Side-chain swaps in a nanobody designed against an acylphosphatase

The starting design was a nanobody modelled against a mostly helical patch of acylphosphatase from a Planctomycetaceae bacterium. All structures and outcomes here were computed rather than measured.

Target sequence: MTNSKKAMNVIRNRVIFTGRVQGVGFRYATNMQARSYRVGGYVRNLQDGTVELVIEGEREEVAWFIASVQERMTGVIKETNKTIEVASGEFAEFSVLY

Starting nanobody sequence: DVQLVESGGGLVQPGGSLRLSCAASGDISSFEGVGWYRQAPGKQRELVATIFSSGITTYADSVKGRFTISRDNAKNTVYLQMNSLRPEDTAVYYCNARSSSRSSPRKSYWGQGTLVTVSS

Folding the sequences together gives this model.
Amino acid sequence: MTNSKKAMNVIRNRVIFTGRVQGVGFRYATNMQARSYRVGGYVRNLQDGTVELVIEGEREEVAWFIASVQERMTGVIKETNKTIEVASGEFAEFSVLY
Amino acid sequence: DVQLVESGGGLVQPGGSLRLSCAASGDISSFEGVGWYRQAPGKQRELVATIFSSGITTYADSVKGRFTISRDNAKNTVYLQMNSLRPEDTAVYYCNARSSSRSSPRKSYWGQGTLVTVSS
């Protein structure tokens, strides 16, 4: 994998997960999944009880990463609301925010 | 090495149904998953349905409730059942298989695509 070709196609998705998503290891599981994908960004709990995922990477990596989170957290996610945003390129890694 | 061949595309009226097939040359049960992408003219490729090795499926919001992805391991084939088709579903549909994360780098395999046209 080279960065030059993939960097030209970097996208950003903001994803809000609803359901029984806090207090169930969601952020830990998402962070572990991120190690298997070439993505940067963060996951955090929001005060309204949802989980926010902001993810940047190549289009196919981002799509499959989000799908893998849904697969791993099957049974606790009620809705997945995705918004496309302009990529900033600011994320060198994936992290959990508190 | 894996080859994927899509079939089942065609011309269908709005409200109609089609079933797409993705036949694989090798055992796809060891892959992380198989997805269906679509690309409409002038648009970017969109992942619309995924089936993971676990058997769990995921869908884009735009097709949820209308499309169903399934797998027949005996036939080494993944299907996309498309119901209640709309003109906005018109696209070339591509089957995509991704190797497990244990492969580094992760490999992606693509079929040639099958055209679905939804028009009255």
């Amino acid at each position: 994998m080279t960065n030059s070709k993939k960097a030209m196609n970097v996208i950003r998705n903001r994803v809000i997960f609803t359901g029984r998503v806090q207090g169930v290891g969601f952020r830990y599981a998402t962070n572990m999944q991120a190690r298997s994908y070439r993505v940067g960004g963060y996951v955090r709990n929001l005060q309204d009880g949802t989980v926010e995922l902001v993810i940047e990477g190549e289009r196919e990596e981002v799509a499959w990463f989000i799908a893998s989170v849904q697969e791993r957290m099957t049974g606790v996610i009620k809705e997945t609301n995705k918004t496309i945003e302009v990529a900033s390129g600011e994320f060198a890694e994936f992290s959990v925010l508190y | 090495d894996v080859q994927l061949v899509e079939s089942g595309g065609g011309l269908v009226q709005p409200g109609g149904s089609l079933r797409l097939s993705c036949a694989a040359s090798g055992d796809i049960s060891s892959f992380e998953g198989v997805g269906w992408y679509r690309q409409a003219p002038g648009k970017q490729r969109e992942l619309v349905a995924t089936i993971f090795s676990s058997g769990i499926t995921t869908y884009a919001d735009s097709v949820k409730g209308r499309f169903t992805i399934s797998r027949d391991n005996a036939k080494n084939t993944v299907y996309l059942q498309m119901n209640s088709l709309r003109p906005e579903d018109t696209a070339v549909y591509y089957c995509n298989a991704r190797s497990s994360s244990r492969s580094s780098p992760r490999k992606s395999y693509w079929g040639q695509g099958t055209l679905v046209t939804v028009s009255s």

Residues are numbered sequentially along each chain, not by an antibody scheme. The nanobody lay along the target helix that includes Arg59 to Glu71. Its framework residues Gln44 and Arg45 met target Arg59 and Glu60, while its Tyr37, Leu47 and Thr50 gathered around target Trp64. In CDR2, Phe52, Ser54 and Ile56 covered the stretch out to target Thr74. From CDR3, Arg98 paired with target Glu61, and Arg106 reached target Ser36 and Tyr37. Glu32 in CDR1 also hydrogen-bonded to that tyrosine. Both chains have a Tyr37, and every swap below was made in the binder.

The first trial scored Asn96Arg in CDR3, and the verdict was a predicted gain. Asparagine had hydrogen-bonded to target Trp64. Arginine instead lay against that ring and formed a salt bridge with target Glu61, so its length and charge probably suited this acidic spot. Nearby, binder Glu32 gained a hydrogen bond to Trp64, while Leu47 and Phe52 lost touch with it. The swap was kept.

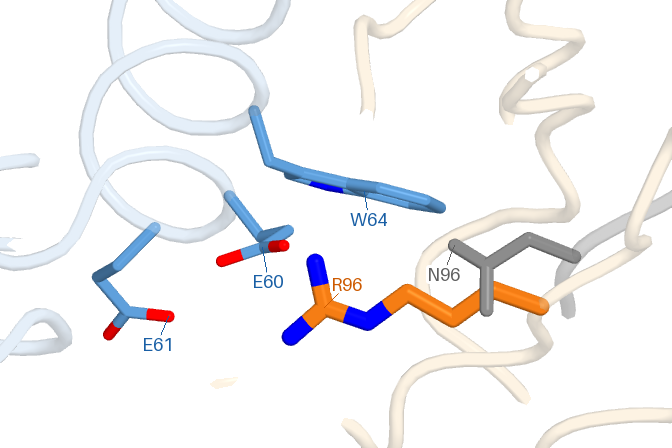
Asn96Arg beside target Glu60, Glu61 and Trp64, with the old side chain gray, the new one orange and target residues blue. Each close-up shows one of several predicted models, with close polar atoms joined by dashes; the text counts only contacts that most of the models share.

With Gly33Asp/Arg96Lys, the binder's predicted hold loosened greatly. Gly33 had only grazed target Trp64, and Arg96 had bridged to target Glu61, but the variant could not be placed reliably. Aspartate may have crowded the tryptophan, or lysine may have replaced arginine poorly. The trial could not separate the two.

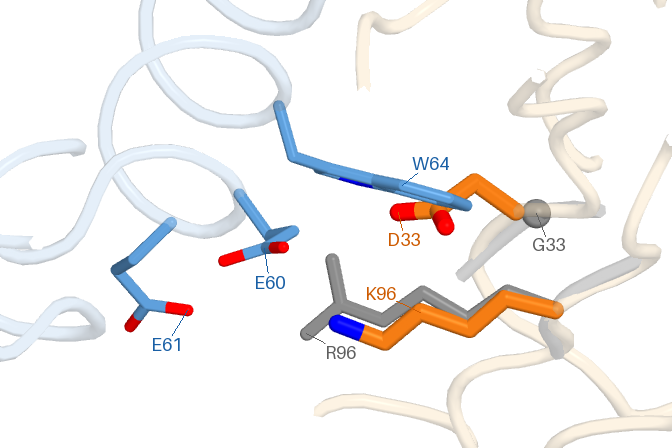
Gly33Asp/Arg96Lys laid onto the earlier pose, with target Glu60, Glu61 and Trp64.

Ser54Leu made for a far worse binder in the prediction. Serine had hydrogen-bonded to target Glu71, and with leucine no dependable binding position emerged. A bulky, nonpolar side chain cannot supply that bond and was probably a poor neighbor for a carboxylate.

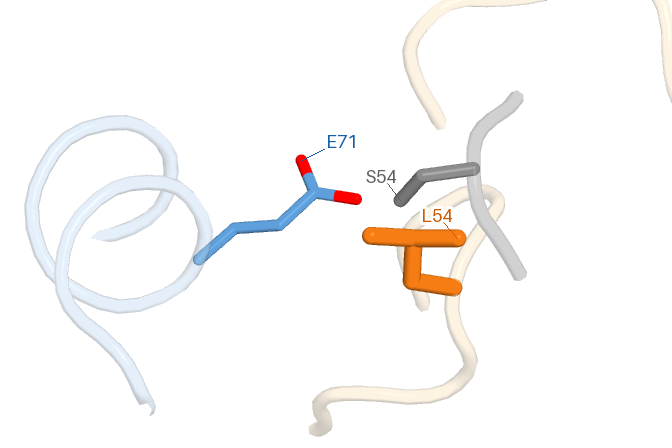
Ser54Leu beside target Glu71.

When Pro105Ser was applied, expected binding stayed about flat. Neither residue made a lasting contact with the target, which may explain the indifference. The best design so far kept its proline.

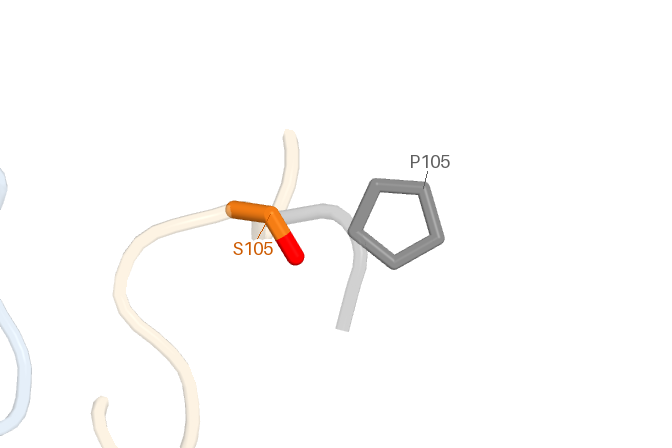
Pro105Ser, with the old binder laid onto the new pose and no target residue close enough to draw.

In terms of predicted binding, Arg98Met/Arg106Val was a large step backward from the best design so far. Both arginines had formed salt bridges with target Glu61 and hydrogen bonds to the backbone of target Ser36. Arg98 had also bonded to target Tyr37 and rested against it and Trp64. The variant had no reliable pose. Stripping out so much polar contact was a likely cause, though neither swap was tested alone.

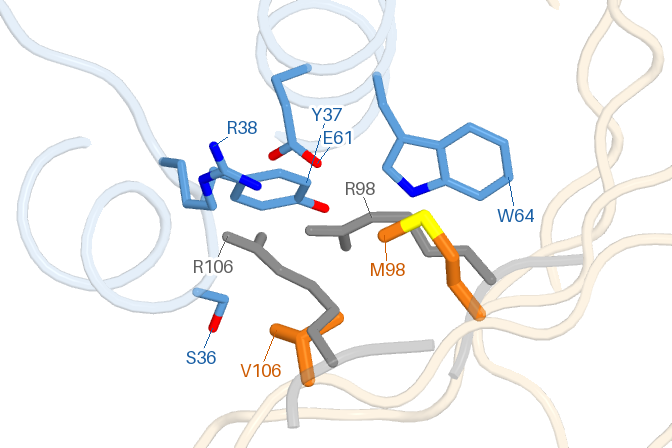
Arg98Met/Arg106Val with target Ser36, Tyr37, Arg38, Glu61 and Trp64.

Phe52Ser was scored next, and the verdict was a large predicted loss. The phenyl ring had spread across target Ala67, Ser68 and Glu71. Serine was presumably too small to cover that stretch of helix, and the way the variant would dock was left uncertain.

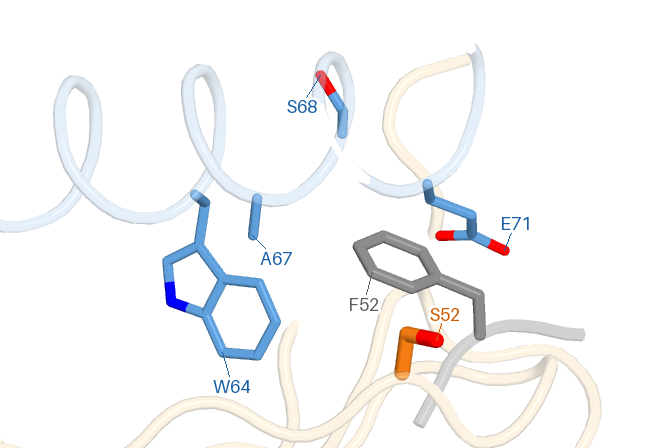
Phe52Ser with target Trp64, Ala67, Ser68 and Glu71.

With Arg106Lys, the modelled hold on the target tightened. Lysine still rested against target Ser36 but gave up arginine's hydrogen bond to that backbone and its salt bridge with target Glu61. It also no longer put a positive charge close to target Arg38. Relief of that repulsion may have outweighed the lost bonds, especially as binder Arg96 and Arg98 already served Glu61. The swap was carried forward.

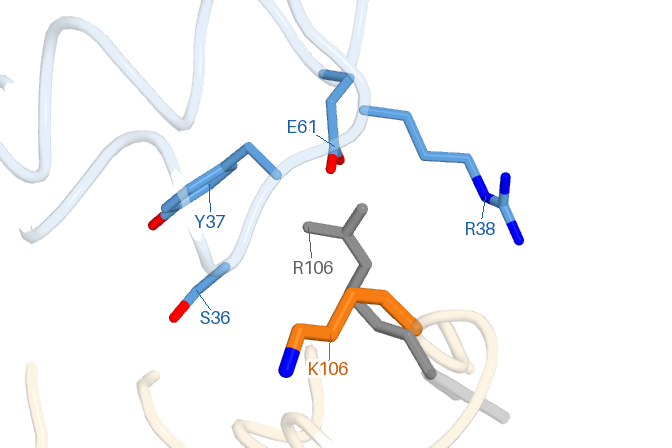
Arg106Lys with target Ser36, Tyr37, Arg38 and Glu61.

Ser101Gly made for an essentially unchanged binder in the prediction. This CDR3 position had no persistent contact with the target before or after, so there was apparently little to gain or lose. Serine stayed.

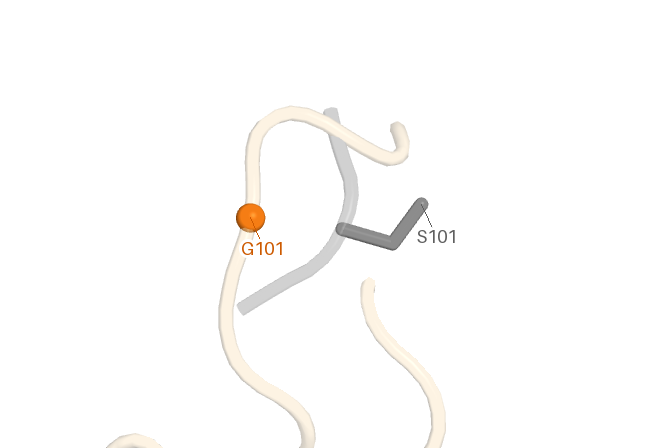
Ser101Gly, with the old binder laid onto the new pose and no target residue near enough to show.

When Ile56Pro was applied, expected binding fell sharply. Isoleucine had leaned on target Glu71 and Thr74, and the proline variant found no convincing pose. Proline has less reach and constrains the backbone, so it may have both removed contact and distorted CDR2.

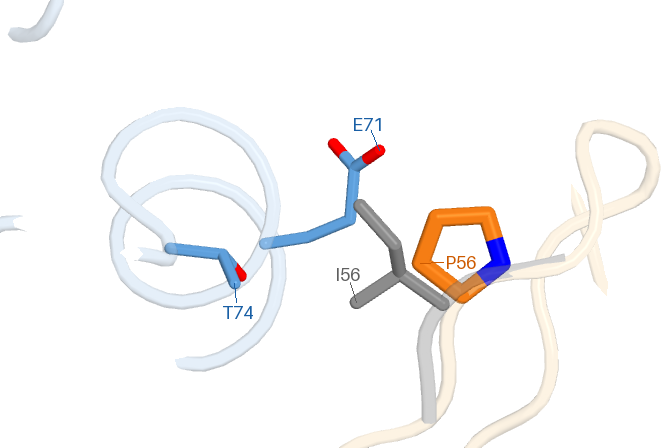
Ile56Pro beside target Glu71 and Thr74.

For predicted binding, Thr50Leu was a major setback. Leucine touched target Ala63 as well as the Trp64 that threonine had met, but its neighbors rearranged. Binder Glu32 traded its hydrogen bond to Trp64 for simple contact, and binder Tyr37 lost its bond to the target Glu60 backbone, bonding to Trp64 instead of lying against it. Although binder Phe52 regained contact with Trp64, the longer side chain seemed too large for this site.

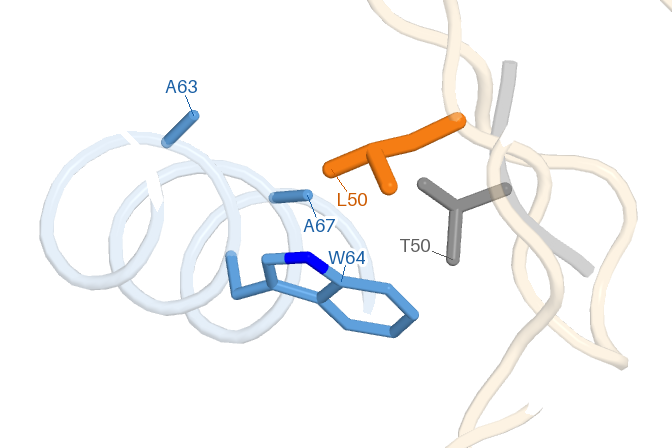
Thr50Leu with target Ala63, Trp64 and Ala67.

Scoring Thr50Asn returned a predicted loss. Asparagine still lay against target Trp64, but the hydrogen bond from binder Glu32 to that residue disappeared. A polar amide may have fitted beside the ring less well than the compact, branched threonine.

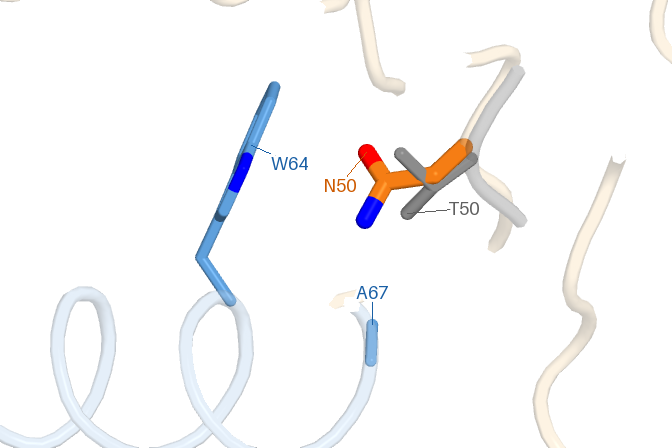
Thr50Asn beside target Trp64 and Ala67.

With Glu32Thr/Gly35Ser, the computed hold became much looser. Glutamate had hydrogen-bonded to target Tyr37 and Trp64, whereas the shorter threonine kept no regular contact. Ser35 pressed on Trp64, which glycine had scarcely reached. Binder Arg96 also lost its salt bridge with target Glu61, and binder Tyr37 its bond to the target Glu60 backbone. Either swap could have contributed.

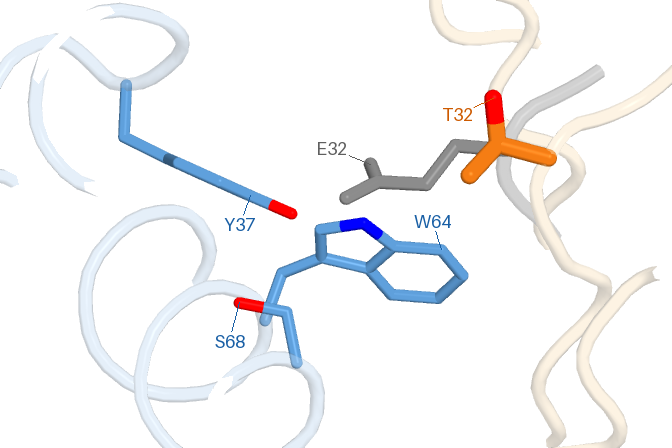
Glu32Thr with target Tyr37, Trp64 and Ser68.

Phe52Val made for a much poorer predicted binder. The ring's contacts with target Ala67, Ser68 and Glu71 gave way to a complex that could not be modelled with confidence. Since valine fared like serine, nonpolar character alone was apparently no substitute for a broad ring.

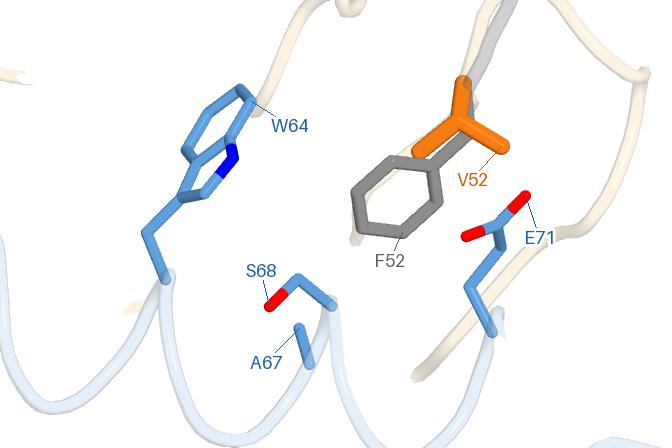
Phe52Val laid onto the earlier pose, with target Trp64, Ala67, Ser68 and Glu71.

When Thr50Val/Pro105Val was applied, expected binding went up. Val50 stayed against target Trp64, and binder Leu47 regained contact with that ring. Pro105 had by then come to rest on target Arg38, while Val105 made no consistent contact. Valine keeps threonine's shape but replaces its hydroxyl with a methyl, which plausibly suited the tryptophan where longer leucine and polar asparagine had not. Neither swap could be credited alone, and both were carried forward.

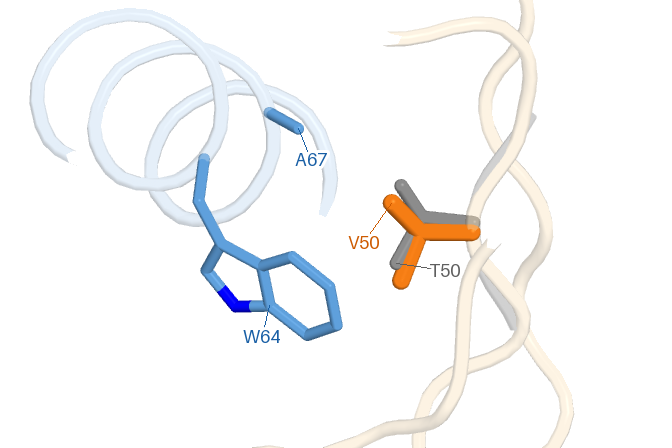
Thr50Val beside target Trp64 and Ala67.

In terms of predicted binding, Lys106Asn was neither a gain nor a loss. Lysine's contact with target Ser36 became a hydrogen bond between the two backbones, and binder Val105 settled against target Ser36 and Tyr37. A positive charge therefore seemed unnecessary here. The best design so far retained lysine.

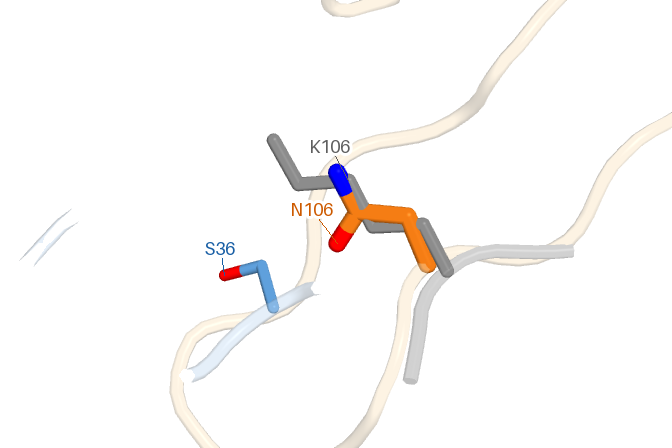
Lys106Asn beside target Ser36.

Phe52Pro was scored as a predicted loss. Of the ring's three target partners, proline kept only Ala67, and the binder shifted. Its Glu32 gave up a hydrogen bond to target Trp64 for one to Ser68, and its Tyr37 lost the Glu60 backbone bond and the contact with Trp64. Reduced coverage again seemed costly, though the contacts did not explain why proline suffered less than serine or valine.

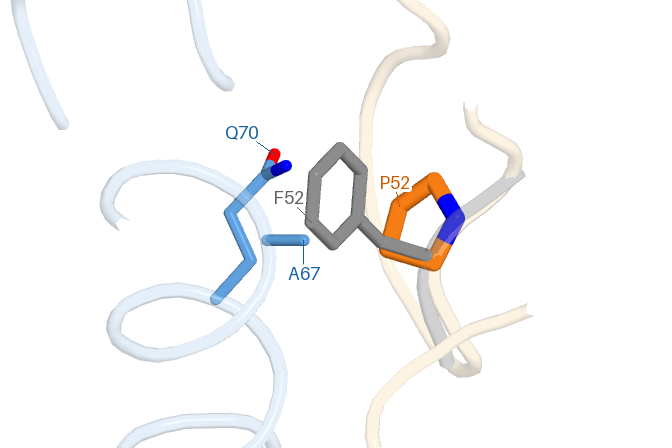
Phe52Pro with target Ala67 and Gln70, the old binder laid onto the new pose.

With Arg96Ile, the predicted hold weakened greatly. Isoleucine still touched target Trp64 but could not form the salt bridge with Glu61. Hydrogen bonds also vanished from binder Glu32, Tyr37 and Arg98 to target Trp64, Glu60 and Ser36, respectively, while binder Lys106 picked up contact with target Tyr37. Together with the earlier asparagine, this suggested that the position needed to reach Glu61 with a charge as well as touch the ring.

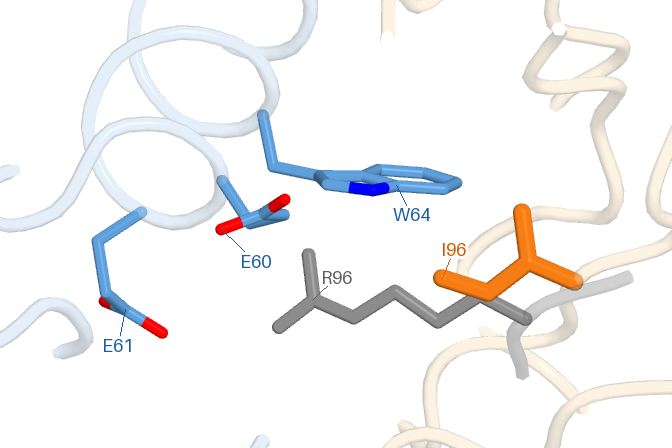
Arg96Ile with target Glu60, Glu61 and Trp64.

Gly33Tyr made for a far worse modelled binder. Glycine had sat at the very edge of target Trp64, and the tyrosine variant had no trustworthy pose. As with the earlier pair containing aspartate, there may have been no room for the side chain, or CDR1 may have needed glycine's flexibility.

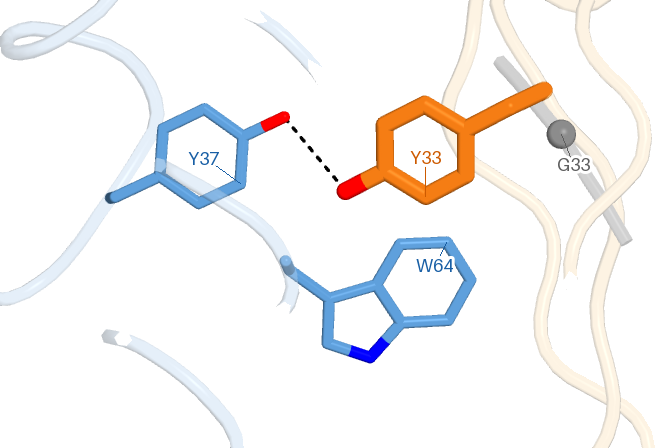
Gly33Tyr beside target Tyr37 and Trp64.

When Glu32Thr was applied alone, expected binding went down. Threonine only brushed target Tyr37, losing both of glutamate's hydrogen bonds. Binder Arg96 again lost its bridge to target Glu61, and binder Tyr37 its bond to the Glu60 backbone. New hydrogen bonds from binder Tyr37 to target Trp64 and from binder Gln44 to target Arg59 did not make up the difference. Glutamate's reach probably helped organize this cluster.

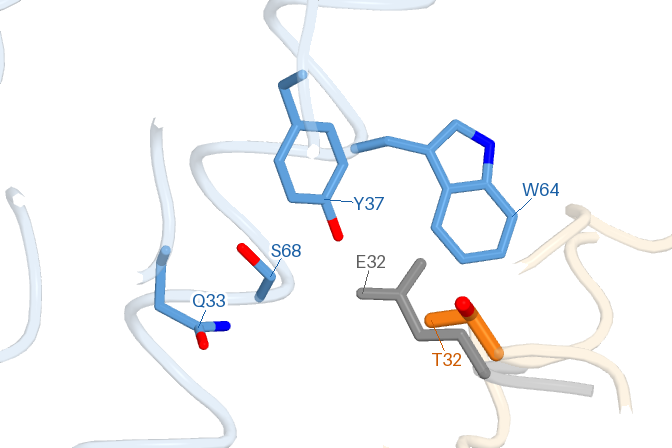
Glu32Thr with target Gln33, Tyr37, Trp64 and Ser68.

The best design overall carried Thr50Val/Asn96Arg/Pro105Val/Arg106Lys. It was predicted to bind far better than the starting design, with a confidently modelled interface.

Final nanobody sequence: DVQLVESGGGLVQPGGSLRLSCAASGDISSFEGVGWYRQAPGKQRELVAVIFSSGITTYADSVKGRFTISRDNAKNTVYLQMNSLRPEDTAVYYCRARSSSRSSVKKSYWGQGTLVTVSS

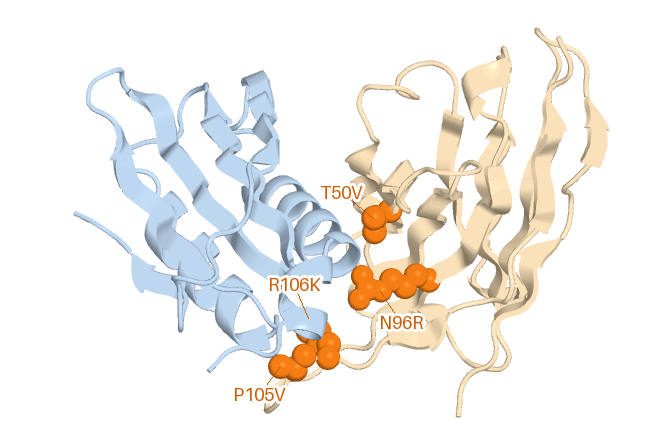
The whole final complex, with the target pale blue, the binder pale orange and side chains that differ from the start as orange spheres.

Taken together, the predictions favored a close fit around target Trp64, flanked by complementary charges. At binder position 96 they favored arginine, touching the ring while pairing with target Glu61. At position 32 they favored glutamate, long enough to hydrogen-bond to target Tyr37 and Trp64. Position 50 suited a small, branched side chain, with valine present in the best design. Binder Arg98 linked target Ser36, Tyr37, Glu61 and Trp64, although it was never changed alone. Framework Tyr37, Arg45 and Trp110 met target Glu60, and Leu47 covered Ala63 and Trp64, but these were left untested.

Farther along the helix, the predictions favored a broad ring at binder position 52, a small hydrogen-bond donor at 54 for target Glu71, and isoleucine at 56. Position 106 accepted lysine or asparagine, while 101 and 105 tolerated the swaps tried. The changes to avoid were shrinking Phe52 or Glu32, adding bulk at 33, 50 or 54, placing an amide at 50 or proline at 56, removing the charge at 96, and probably bringing a positive charge close to target Arg38.